Student: What surface does this minibinder cover on its target, bacterial restriction endonuclease subunit R?

The target is MAYSDFTQAKLEASFGLSFSQTSSLIAGVEAIATSDYLQQTMQRNLPLATAINTEKIRSELLIAPILVELKTLFPSISFFSGTEFNVDAAQGLNGYCDFLISRDPDQLNIKAPVAIIFEAKREDLNAAIPQCAAAMVAAQRFNQNHGIERGSIYGAVTTGSVWRFLKLEGEHVTLDLNEVYLNPLGQLMGSLVVLLQLEPLAIA

The starting binder is MSLRERLKKRYESLRAFLPEEDAVKELFLYLRSVFGGKVDNEELIERFEGVKTFEEFSRVFDEFYREYLERKRRRQ

Tutor: It covers a helical patch around target M42, L46 and T50, and loops carrying E123, V162 and E179 to N183. All structures and effects of changes here are computed, not measured.

Student: Would you classify binder change S33R as affinity-enhancing, affinity-reducing or neutral?

Tutor: Affinity-reducing, by prediction. S33, in the binder's second helix, rests against target E123 and D124. Arginine might seem to suit those acids, but it has no reliable placement, so the cause is unclear. The starting binder remains the template, our best design so far.

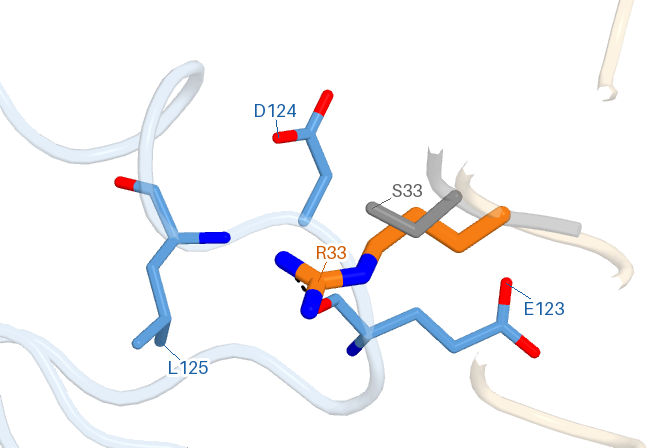
S33R beside target E123, D124 and L125, with the old side chain gray, the new one orange and target residues blue. The close-ups each come from a single predicted structure, whose polar contacts are dashed; the text follows the consensus of the predictions, so the two can differ.

Student: How does R10V look for binding?

Tutor: Promising: predicted binding improves, and this candidate becomes the template. In the first helix, R10 touches target V162 and Y181 and forms a salt bridge with E179. Valine keeps only Y181, but binder Y30 now meets target V162 and hydrogen-bonds to E179. Perhaps the shorter side chain makes room for it.

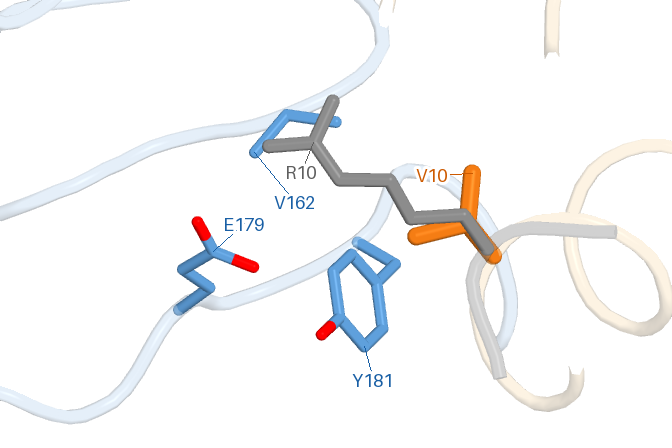
R10V with target V162, E179 and Y181.

Student: What should F17T+Y30L do to complex formation?

Tutor: It is predicted to be strongly disfavored. Binder F17, in the first helix, nestles among target M42, Q43, L46, L182, N183 and L185. Neither new residue can be placed with confidence. Threonine offers less nonpolar surface, and leucine cannot make Y30's hydrogen bond, so either could be responsible.

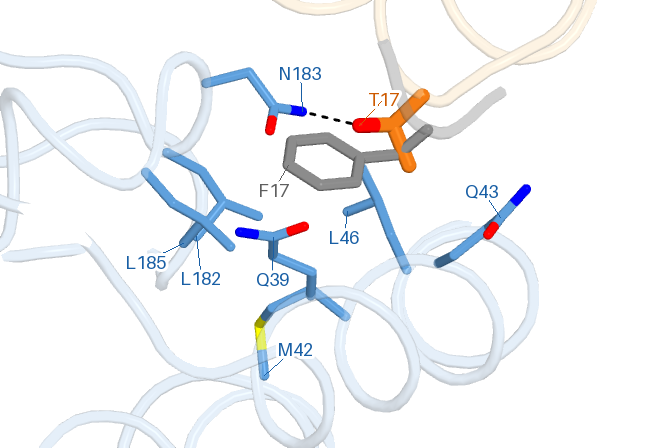
F17T with target M42, Q43, L46 and L182.

Student: Would F17V+N41H tighten or loosen the grip?

Tutor: Loosen it, in the prediction. Valine only grazes target Q43, L46 and N183, suggesting it is too short for the ring's pocket. In the binder's third helix, N41 has no stable contact and histidine just brushes target E123, though it may share the blame.

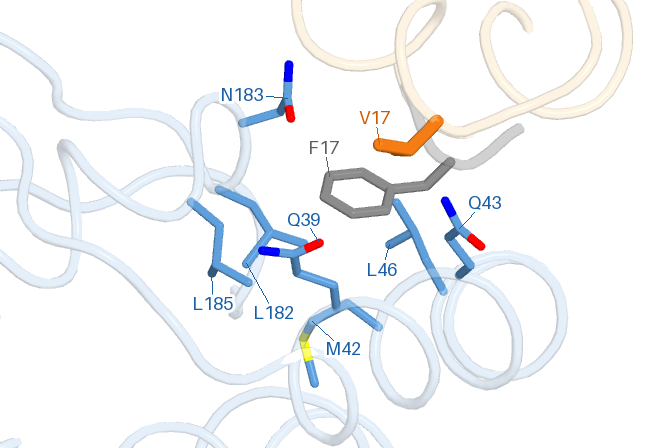
F17V with target Q43, L46 and N183.

Student: True or false: relative to the template, F17L+E26Y favors binding.

Tutor: False; predicted binding is far worse. Binder E26, in the second helix, pairs with target R58 and hydrogen-bonds to T50 and S161. This candidate gives up that charge along with the F17 ring. Both replacements have uncertain positions, and their effects can't be separated.

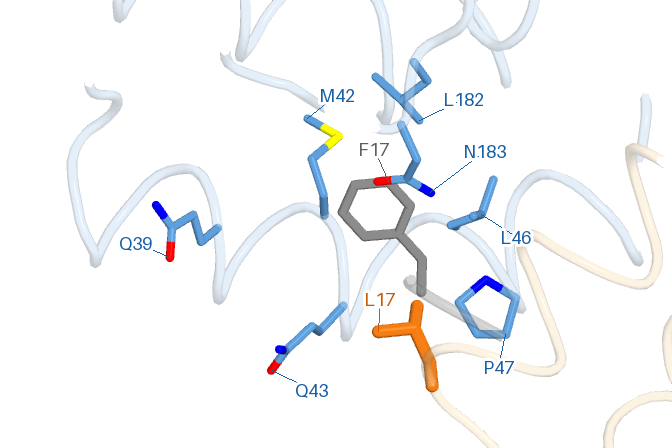
F17L with target M42, L46 and L182.

Student: Which binds more tightly, S13N+R32K or the template?

Tutor: The template is expected to. Asparagine keeps the hydrogen bond from binder S13, in the first helix, to the target's N183 backbone, but loses Y181. Lysine keeps the salt bridge from second-helix R32 to target E123, without the packing. Binder R6 also loses its bridge to target E179. These small losses may add up.

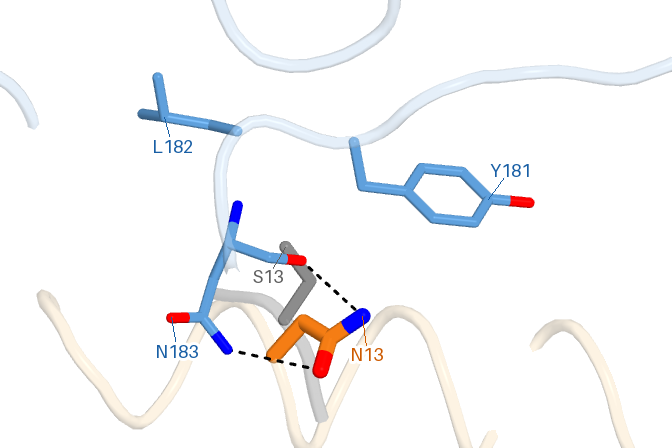
S13N with target Y181, L182 and N183.

Student: How would you classify R6G+K9R?

Tutor: As reducing predicted affinity. Glycine removes the salt bridge to target E179, while binder position 9 only skims target Y181 with either residue. The lost bridge may matter, as may glycine's tendency to destabilize a helix, here the first.

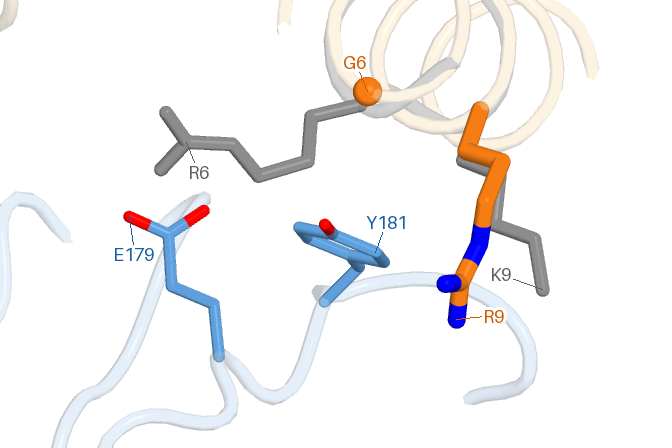
R6G+K9R with target E179 and Y181.

Student: How does V10L+F28A look?

Tutor: Promising: modelled binding improves, and both changes enter the template. Leucine keeps valine's contact with target Y181 and also reaches V162, although binder E26 loses its hydrogen bond to target T50. Position 28, in the second helix, makes no lasting contact before or after. Better nonpolar packing is plausible, but neither change is tested alone.

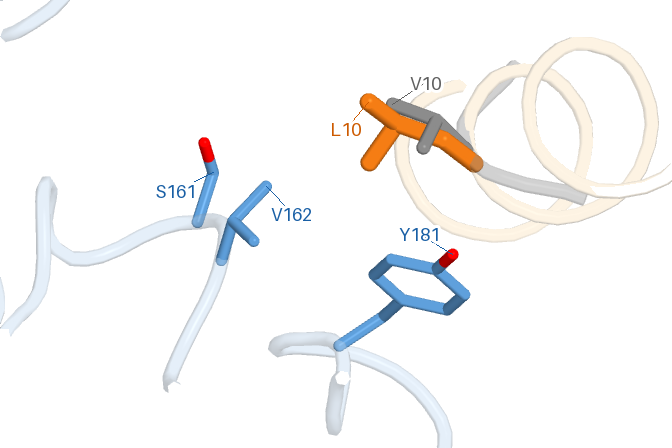
V10L with target S161, V162 and Y181.

Student: What is the outlook for complex formation with E26R?

Tutor: It is predicted to be heavily disfavored. Glutamate's salt bridge to target R58 and hydrogen bond to S161 disappear. Arginine finds hydrogen bonds to target N53 and the R122 backbone, but puts a positive charge beside R58. Trading attraction for repulsion probably outweighs those gains.

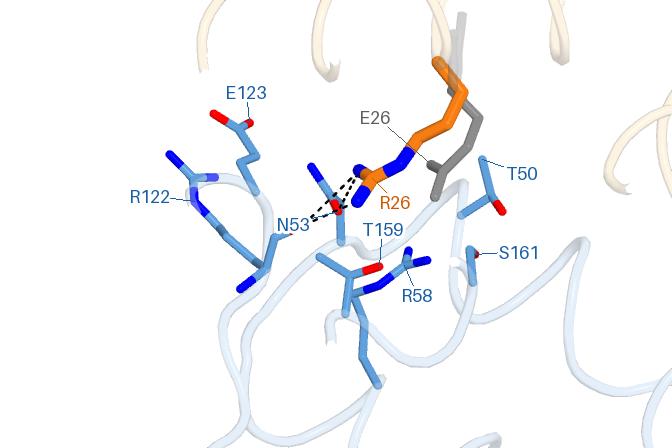
E26R with target N53, R58, R122 and S161.

Student: Would R6V+F17L tighten or loosen the hold?

Tutor: Loosen it greatly, as modelled. Binder position 6 only brushes target E179 and Y181 either way. Leucine at 17 retains target L46, L182 and N183 but loses M42 and Q43, while binder S13 and A16 stop packing against N183. An underfilled pocket is the likelier cause, though valine could contribute.

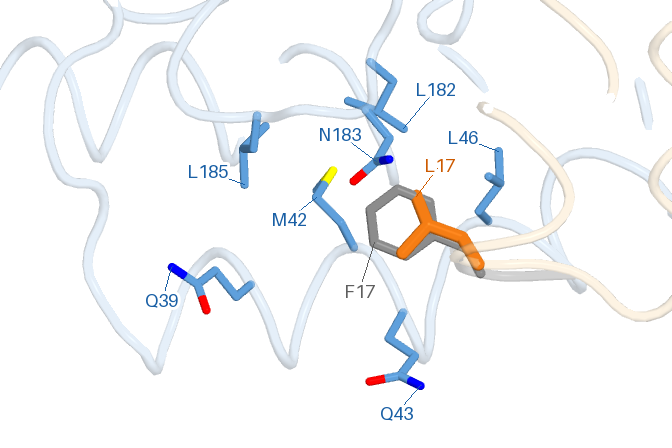
F17L with target M42, Q43, L46 and N183.

Student: True or false: S13Y+S33Y favors binding.

Tutor: False; it is computed to disfavor binding sharply. Binder Y13 adds target P184 to serine's neighbors. Y33 lies against target D124, L125 and N126 and hydrogen-bonds to R164 and E179, replacing serine's bonds to the E123 and L125 backbone. The new contacts don't explain the drop; perhaps small serines allow a closer fit.

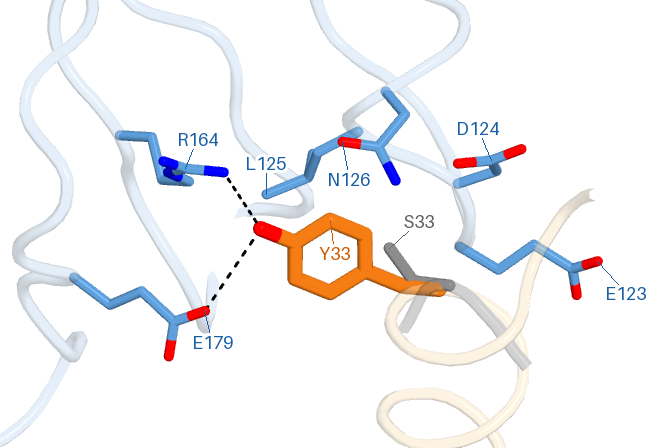
S33Y with target D124, L125, N126, R164 and E179.

Student: Compare F17I with the template: which binds more tightly?

Tutor: The template, by prediction. Isoleucine keeps most of the ring's partners, losing target L182 and gaining P47. Since this change comes alone, it suggests that being nonpolar isn't enough here, and that the ring's size or flatness matters.

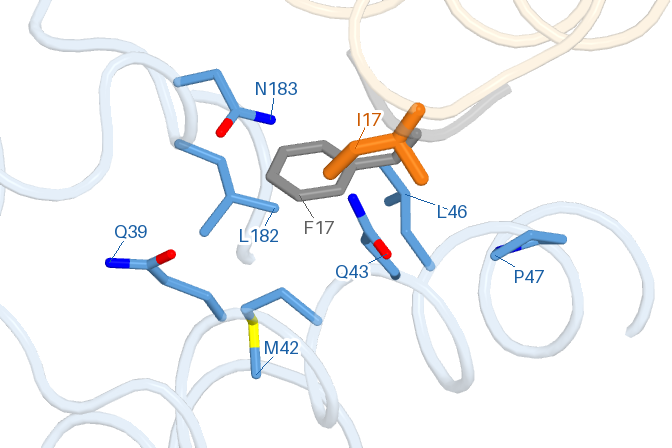
F17I with target M42, L46, P47 and L182.

Student: Is S13Q+F17E enhancing, reducing or neutral?

Tutor: It greatly reduces predicted affinity. Neither residue settles into a dependable position. Burying a charge near target L46 and L182, where binder F17 sits, would probably be costly, and glutamine may be too long for serine's place beside target N183.

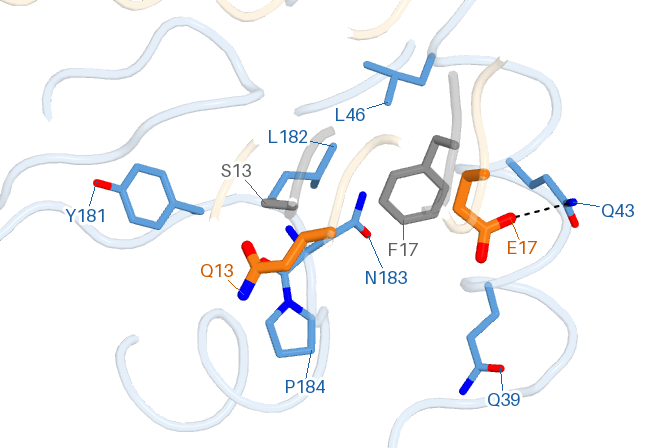
S13Q+F17E with target L46, Y181, L182 and N183.

Student: How does R6E+L29A look for binding?

Tutor: Very poor; predicted binding deteriorates steeply, and the new contacts are uncertain. Glutamate could repel target E179, which binder R6 grazes, while alanine could forfeit the contact between second-helix L29 and target E123.

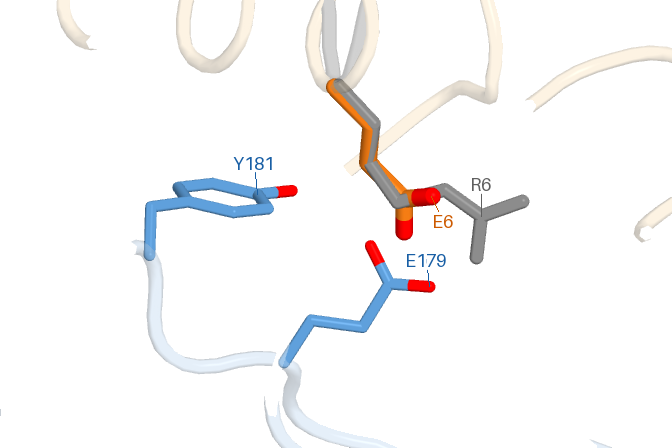
R6E, laid onto the template's pose, with target E179 and Y181.

Student: What do you predict for complex formation with L10I+S33K?

Tutor: It is expected to be much less favorable, with neither side chain reliably located. Isoleucine branches earlier than leucine and may fit target V162 and Y181 less well. Lysine may be too long to reproduce serine's bonds to the target backbone at E123 and L125.

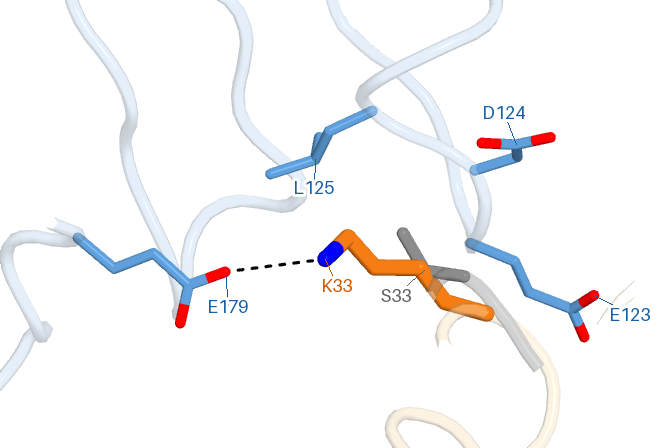
S33K with target E123, D124 and L125.

Student: Would L29K+N41P tighten or loosen the grip?

Tutor: Tighten it, according to the prediction, so this candidate becomes the template. Lysine keeps leucine's contact with target E123, adds N53 and hydrogen-bonds to the T50 backbone, despite the nearby positive R58. Proline drops binder N41's faint touch on target E123. Lysine's polar reach may explain the gain, but proline could also act through the binder's shape.

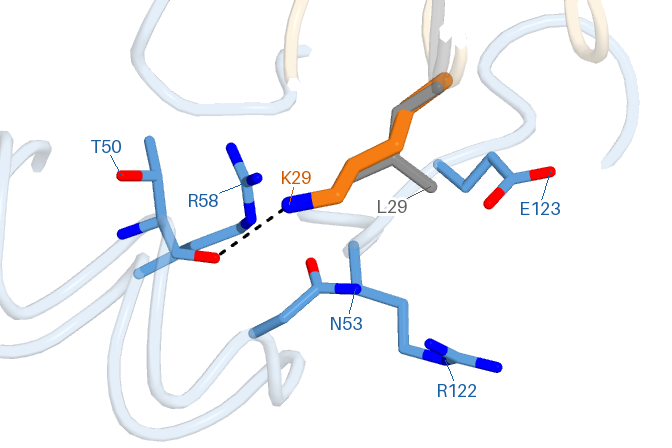
L29K with target T50, N53, R58 and E123.

Student: Which design is best overall?

Tutor: The one carrying R10L+F28A+L29K+N41P, predicted to bind far better than the start: MSLRERLKKLYESLRAFLPEEDAVKELAKYLRSVFGGKVDPEELIERFEGVKTFEEFSRVFDEFYREYLERKRRRQ

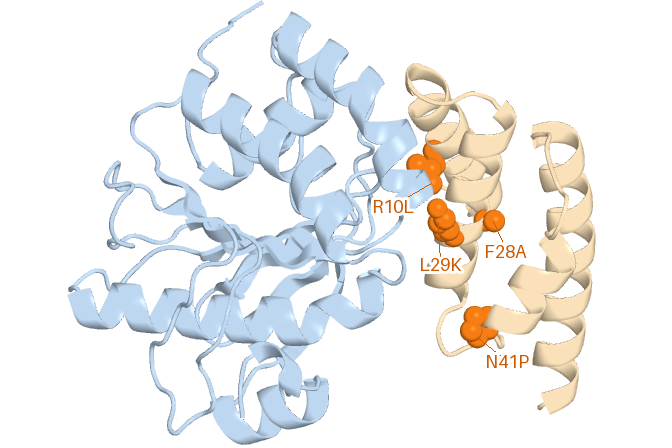
The final complex, with the target pale blue, the binder pale orange and side chains that differ from the start as orange spheres.

Student: What does this target want from a binder?

Tutor: On the first helix, the predictions favor phenylalanine at 17, among target M42, Q43, L46 and L182, and a nonpolar side chain such as leucine at 10, against V162 and Y181. Small serines at binder 13 and 33 appear well suited to bonding with the target's loop backbones.

On the second helix, they favor an acid at 26 facing target R58, and retain Y30 for target E179 and R32 for target E123. Lysine at 29 reaches the target's T50 backbone, though its benefit is seen only together with binder P41.

They argue against reversing the charge at binder 26, replacing the ring at 17 with a smaller or charged side chain, and enlarging 33. Enlarging 13 or replacing R6 also looks risky, but that evidence comes only from paired changes.